# Reading a nanobody interface on an HPt domain

The target is an HPt domain-containing protein from Eubacteriales, and the binder is a 112-residue nanobody. Structures and binding effects alike are computed, so read each as a prediction rather than a measurement.

Target sequence: MTIQECYEKMGGNFEEVIRRLRKEDFVKKFLVKFPDDPSYGELVESMDKGDVEVGFRAAHTLKGVCQNLGLERLFKSSNEVTEALRSGDKDKASTYMPQVKEDYKVTVDAINEFINNGE

Starting nanobody: EVQLVESGGGLVQAGGSLRLSCVASGITVEENIMAWYRQPPGNERDWVATIFRGVTDYADSVKGRFTVSRDNAKNTLYLQMNSLEPEDTATYYCWDFIKQIWGQGTLVTVSS

In silico complex, binder last:
């Protein structure tokens, strides 16, 4: 599995990231650590507890990480949650959480396949 | 809107140490890919180090001597430079990945 195929499976934009960073090895090094980033778990936990302030910071961090790594699919859904929580609307944010969870699963599954079957 | 301001450069003897700072505004260093580059006099700009979410990487010429780190509360990126050599003489620049903005640079001169 190539890194380009990994990005395609997760709905990402590899061309944009490599154009700016210019080092495929850096992209690979950062990408394989994404499943270990605590921001998604923190977002899910805070939303379950109804903690808008912690949820906003976790969503904002997840969005930022996705933007830097070119994870456009997950970036898009995490951005919707971030903006809803910025305005204090936890009910609206909750309506986006199923999409965030699906996008996260798609993303992590592709990355794990890359880890196991690529270089 | 985005601004990177380097400081901490100066004249140091070979074998010495120096810590550079890069204060960021308009972006959050905690969630962004940040890097240090350097431009030796009369030469092109060379990559030095990159940091993202605790993952770091270094040019071979500085491995074991330089350490990149950040202070998220101060929104500040650091470069700790140890065992400095005359070849480390350069203007050092902070760079952010998202906006591709450079700071103004801070000059490091290492004398023999």
């Amino acid at each position: 599995m190539t890194i380009q195929e990994c990005y395609e499976k997760m709905g990402g934009n590899f061309e944009e990231v490599i154009r700016r960073l210019r080092k495929e090895d850096f992209v690979k090094k950062f990408l394989v650590k994404f499943p270990d980033d605590p921001s998604y778990g923190e977002l899910v936990e805070s939303m379950d507890k109804g903690d808008v302030e912690v949820g906003f910071r976790a969503a904002h961090t997840l969005k930022g990480v996705c933007q830097n790594l070119g994870l456009e699919r997950l970036f898009k859904s995490s951005n919707e949650v971030t903006e809803a929580l910025r305005s204090g609307d936890k009910d609206k944010a909750s309506t986006y959480m199923p999409q965030v969870k699906e996008d996260y699963k798609v993303t992590v599954d592709a990355i794990n396949e890359f880890i196991n079957n690529g270089e | 809107e985005v601004q990177l301001v380097e400081s901490g450069g100066g004249l140091v003897q070979a074998g010495g140490s120096l810590r550079l700072s890069c204060v960021a505004s308009g972006i959050t260093v905690e969630e962004n890919i940040m890097a240090w580059y350097r431009q030796p006099p009369g030469n092109e700009r060379d990559w030095v180090a990159t940091i993202f979410r605790g993952v770091t990487d270094y040019a071979d010429s500085v491995k074991g001597r330089f350490t990149v780190s950040r202070d998220n509360a101060k929104n500040t990126l650091y470069l700790q430079m140890n065992s400095l050599e005359p070849e480390d003489t350069a203007t050092y620049y902070c760079w952010d990945f998202i906006k591709q903005i450079w700071g103004q640079g801070t000059l490091v001169t290492v004398s023999s």

Numbering runs sequentially along each chain, not by an antibody scheme. The nanobody sits against a mostly helical surface. Its CDR1 reaches target H60, G64 and N68, its CDR2 covers the area around target F30 and V65, and its CDR3 lies beside target R20 and L21. Each step makes substitutions in the incumbent, the best design so far, and is compared with it.

## The central patch and its surroundings

Binder F52 rests against target F30, V65, N68 and L69. How does F52S affect predicted binding?

Very negatively. The model can no longer place the nanobody with confidence. Serine is probably too small and polar to fill this largely hydrophobic patch.

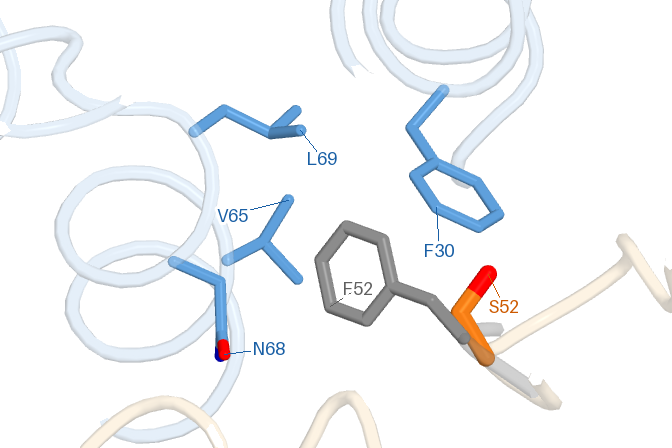
F52S is shown with target F30, V65, N68 and L69; in all close-ups the old side chain is gray, the new one orange and the target's residues blue. Each close-up shows one of several predicted models, with close polar atoms joined by dashes; the discussion ignores those that don't recur across predictions.

Binder E31 hydrogen-bonds to target H60, V55 touches K29, F30 and K33, F97 touches V17, R20, L21 and N68, and I98 lies against Q67 and N68. How does a variant with E31D, V55L, F97Y and I98P compare with the incumbent?

It is predicted to bind far more weakly. The shorter D31 misses H60, P98 leaves Q67 and N68, and Y97 loses V17 while bonding to the N68 backbone. L55 keeps the same partners. The lost contacts may add up, but no substitution is isolated.

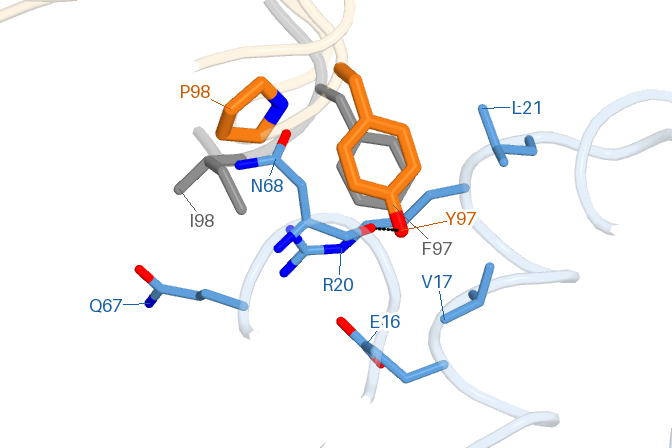
F97Y and I98P are shown near target R20, L21, Q67 and N68.

Binder R53 forms a salt bridge with target D37 and touches V65. Should the R53I variant bind more or less avidly?

Less avidly, the prediction says. Isoleucine touches K33 and V65 but cannot pair with D37, and binder V55 and T56 lose their hold on K29. The charge pair probably helps anchor CDR2.

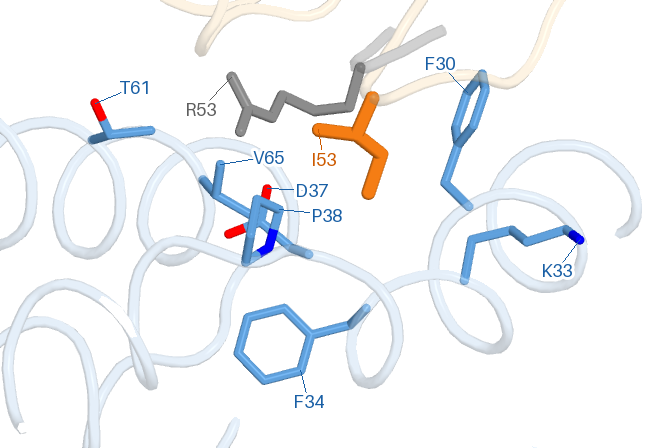
R53I is shown near target K33, D37 and V65.

Binder N32 hydrogen-bonds to target N68, I33 touches L21, F30 and N68, T56 makes a backbone bond to K29, and D57 touches F26. Is a variant with N32S, I33Q, T56S and D57M predicted to be the better binder?

No, it is predicted to be far worse, with no reliable placement. A polar glutamine between L21 and F30 is a plausible culprit, though untested alone.

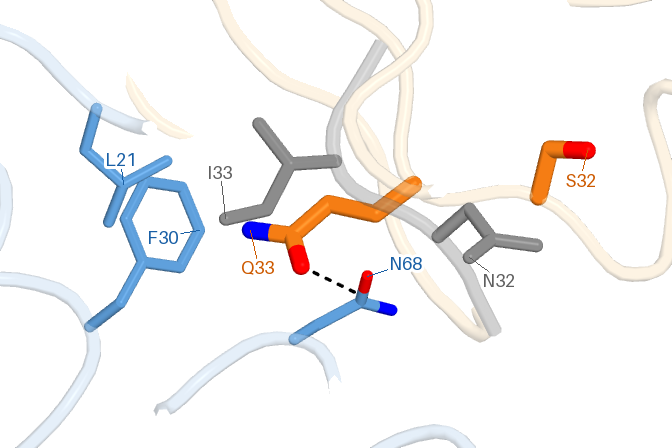
I33Q and N32S are shown with target L21, F30 and N68.

## Around target R20 and N68

Binder F97 spreads its ring across target V17, R20, L21 and N68. Does F97N make this a better binder?

Yes, in the model it does, and the variant becomes the incumbent. N97 gives up V17 and L21, stays against R20 and hydrogen-bonds to N68. Binder D57 shifts from F26 to K29, and I98 loses its backbone bond to R20. A well-placed amide seems to be worth more here than hydrophobic bulk.

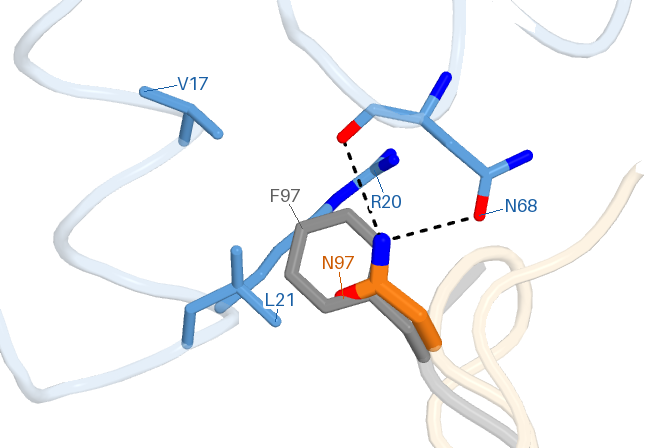
F97N is shown with target V17, R20, L21 and N68.

Binder I33 meets target L21, F30 and N68, V55 and T56 both contact K29, and I98 touches Q67 and N68. If the incumbent acquired I33H, V55I, T56G and I98N, which way would predicted binding move?

Steeply downward, with no trustworthy docking. Position 33 again turns polar, but the new residue at 98 or a looser loop at G56 could also matter.

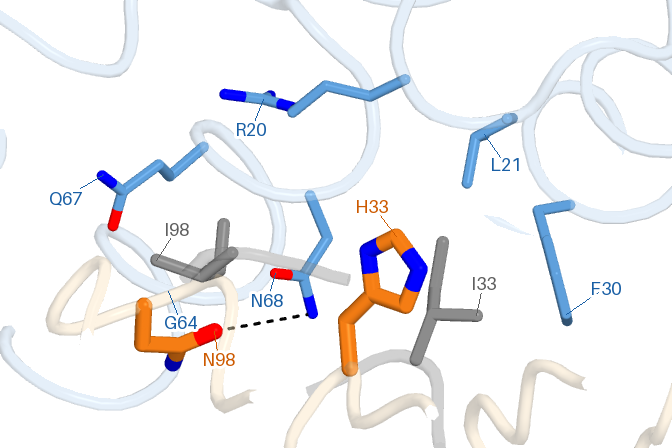
I33H and I98N are shown near target L21, F30, Q67 and N68.

Binder N32 bonds to target N68, F52 fills the central patch, V55 lies beside it on F30, and D57 now forms a salt bridge with K29. How is predicted binding affected by N32H, F52Y, V55Y and D57G?

Very negatively, and the model settles on no convincing complex. Larger side chains may crowd the interface while glycine removes the charge pair, but these effects cannot be separated.

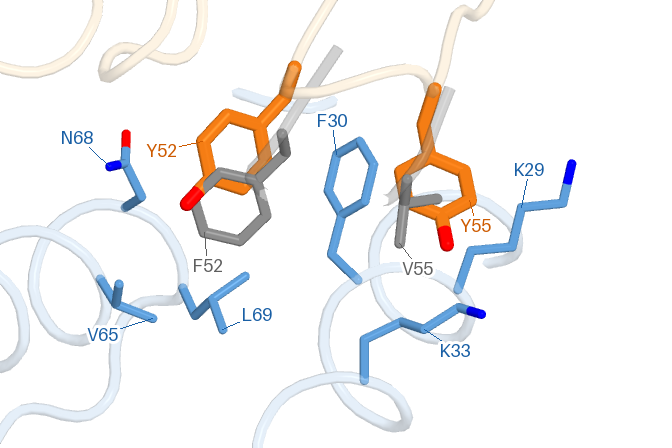
F52Y and V55Y are shown near target K29, F30, K33 and V65.

Binder N97 touches target R20 and hydrogen-bonds to N68. How does the N97V variant compare with the incumbent?

Its modelled binding is far weaker. Valine still touches R20 but cannot make the bond, and binder I98 leaves Q67 while Q100 leaves R20. Since valine is similar in size, asparagine's advantage probably comes from its amide rather than smallness alone.

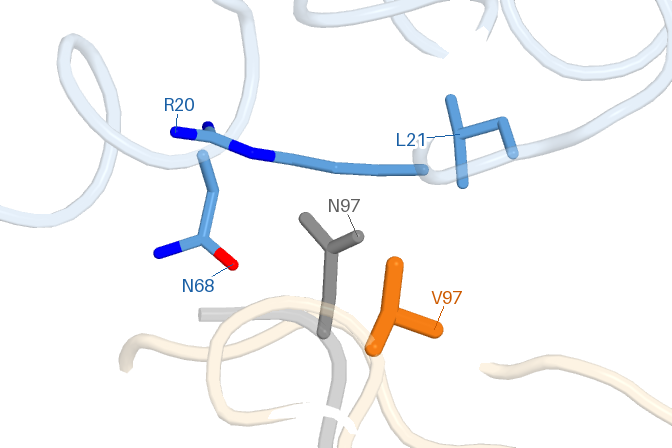
N97V is shown with target R20, L21 and N68.

## The edges near target H60 and R20

Binder E31 bonds to target H60 and touches T61 and G64, N32 bonds to N68, V55 touches K29, F30 and K33, and I98 touches Q67 and N68. Should a variant with E31Y, N32A, V55T and I98V bind more or less avidly?

More avidly, by prediction, so all four substitutions join the incumbent. Y31 lies across H60, T61 and G64, while A32 only grazes N68. T55 retains K29 and F30, V98 keeps its partners, and N97 now reaches L21. A flat ring may suit the helix surface that glycine leaves open, but the credit belongs to the group.

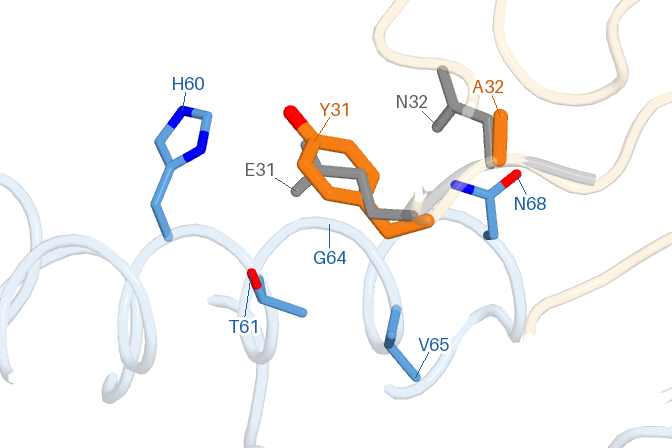
E31Y and N32A are shown near target H60, T61, G64 and N68.

Binder Q100 leans on target R20. Is the Q100R variant predicted to be the better binder?

No, it is predicted to be worse. R100 still touches R20 but brings its positive charge close to target R19, so repulsion is the likely cause.

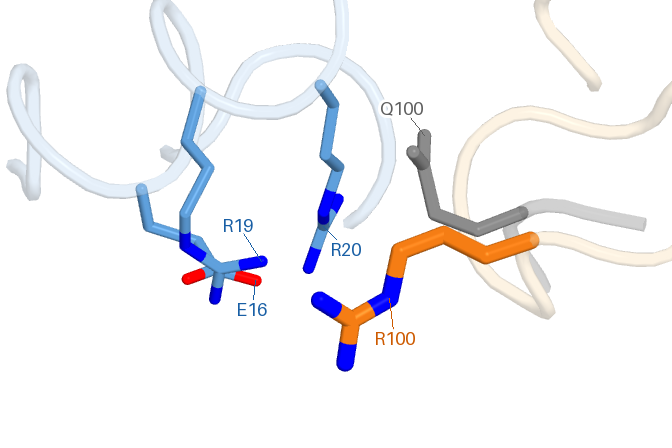
Q100R is shown with target E16, R19 and R20.

## The face around target F30

Binder F52 occupies the central patch, T55 touches target K29 and F30, D57 pairs with K29, and W95 just brushes R20 and L21. Do F52Y, T55I, D57N and W95L make a better binder?

No, the model finds a far worse one. Y52 retains only F30, N57 trades the salt bridge for a hydrogen bond, and L95 makes no lasting contact. Although I55 adds K33, binder Y31 loses H60 and G64, suggesting that the whole nanobody shifts.

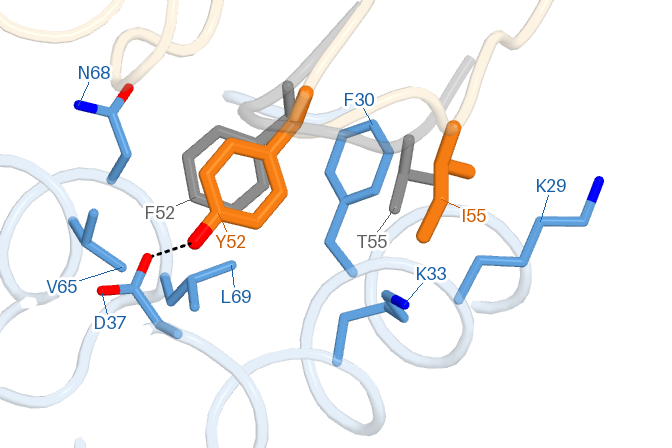
F52Y and T55I are shown near target K29, F30, K33 and V65.

Binder I33 touches target L21, F30 and N68, with a backbone bond to N68. If the incumbent acquired I33L, which way would predicted binding move?

Probably nowhere, so I33 stays. Leucine reproduces these contacts, suggesting that either branched hydrophobic shape fits.

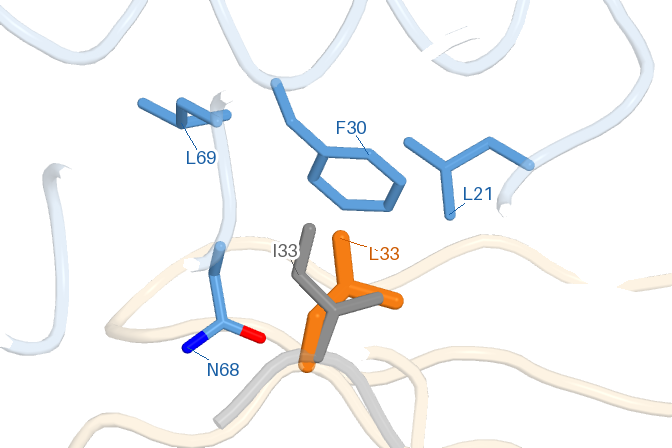
I33L is shown with target L21, F30, N68 and L69.

Binder F52 sits in the central patch, T55 and D57 contact target K29, and N97 bonds to both the side chain and backbone of N68. How do F52L, T55D, D57E and N97Y affect predicted binding?

Very negatively. L52 loses V65 and N68, D55 swaps K29 for K33, and Y97 makes neither bond to N68. E57 preserves the salt bridge, so the losses at 52 and 97 are the likelier causes.

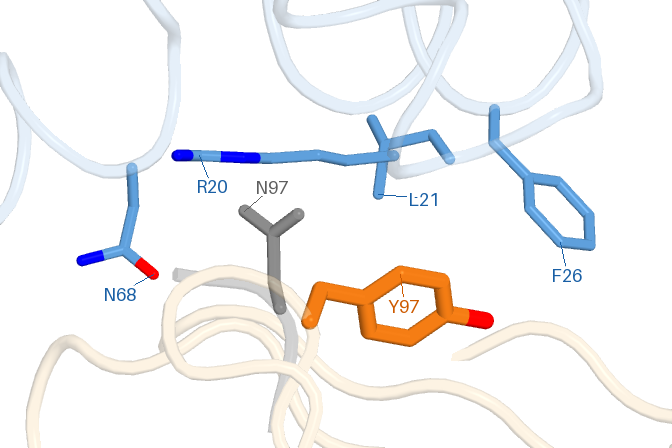
N97Y is shown with target R20, L21, F26 and N68.

Binder F52 touches target F30, V65, N68 and L69. How does a variant with F52Y alone compare with the incumbent?

It is expected to bind more weakly. Y52 keeps F30 and L69 but loses V65 and N68, and binder R53 also leaves V65. The patch appears to accommodate the added hydroxyl poorly.

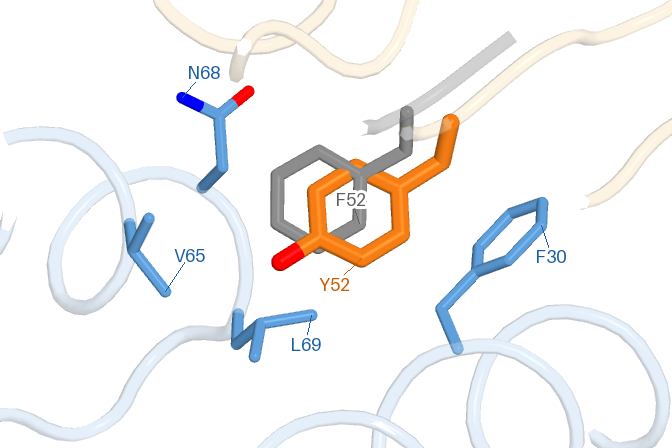
F52Y is shown with target F30, V65, N68 and L69.

## Along the helix from target H60 to N68

Binder Y31 covers target H60, T61 and G64, with a backbone bond to N68. Should the Y31F variant bind more or less avidly?

About equally avidly in the model, and Y31 remains. Phenylalanine makes the same contacts, so the hydroxyl seems dispensable.

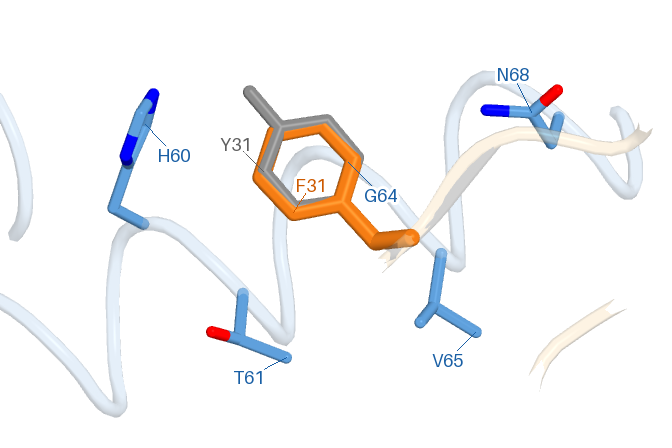
Y31F is shown near target H60, T61, G64 and N68.

Binder T55 touches target K29 and F30, D57 pairs with K29, N97 bonds to N68, and V98 touches Q67 and N68. Is a variant with T55E, D57E, N97W and V98N predicted to be the better binder?

No, it is predicted to be far worse. E55 adds K33, E57 keeps the salt bridge and N98 bonds to R20, but neither W97 nor N98 contacts N68. Releasing N68 may outweigh the gains.

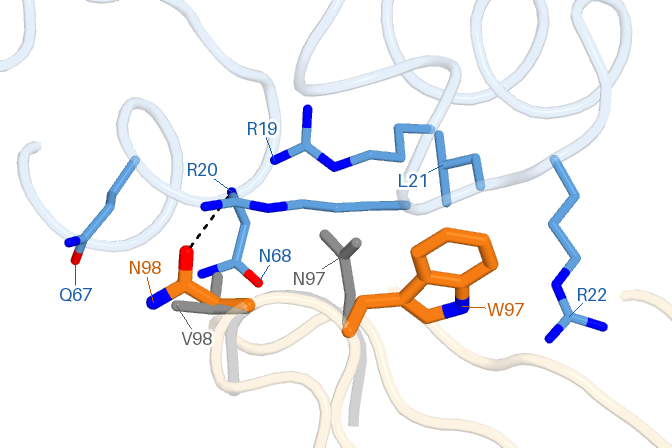
N97W and V98N are shown near target R20, L21, Q67 and N68.

Binder Y31 covers target H60, T61 and G64, F52 fills the central patch, D57 pairs with K29, and Q100 touches R20. Do Y31L, F52L, D57T and Q100Y make a better binder?

No, the prediction is far worse. L31 loses H60 and G64, L52 loses V65, T57 cannot form the salt bridge, and Y100 only skims R19 and R20. Leucine may cover less surface than the rings it replaces, though no single cause is established.

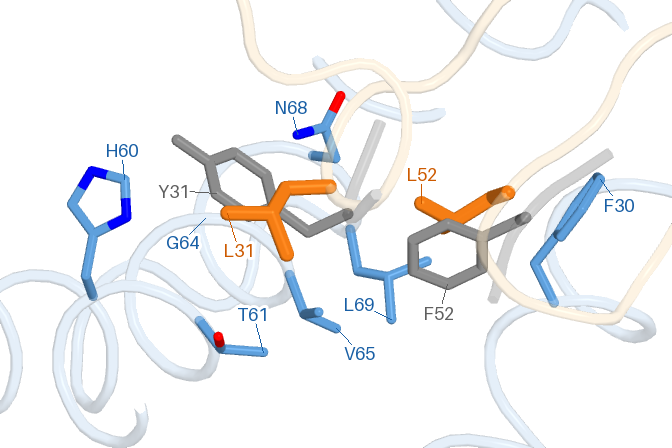
Y31L and F52L are shown near target F30, H60, G64 and V65.

## What this target wants

The best design carries E31Y, N32A, V55T, F97N and I98V. It is predicted to bind far better than the start, with a confidently modelled interface.

Final nanobody: EVQLVESGGGLVQAGGSLRLSCVASGITVEYAIMAWYRQPPGNERDWVATIFRGTTDYADSVKGRFTVSRDNAKNTLYLQMNSLEPEDTATYYCWDNVKQIWGQGTLVTVSS

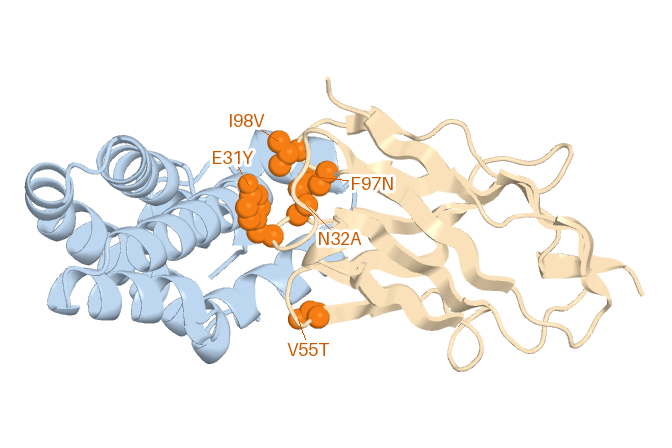
The final complex is shown with the target pale blue, the binder pale orange and the side chains that differ from the start as orange spheres.

The predictions favor a hydrophobic center on target F30, with phenylalanine at binder position 52 and isoleucine or leucine at 33. They favor asparagine at 97 to bond with target N68, which the binder backbone at 31 and 33 also holds. Tyrosine and phenylalanine serve equally at 31, over target H60, T61 and G64.

At the rim, the predictions favor binder R53 paired with target D37. Binder D57 opposite target K29 is worth keeping, though it is never changed alone, and A32, T55 and V98 are supported only together with Y31.

They disfavor serine or tyrosine at 52, hydrophobic side chains at 97, isoleucine at 53, and arginine at 100 beside target R19. Polar residues at 33 also look risky, on evidence from combined substitutions only.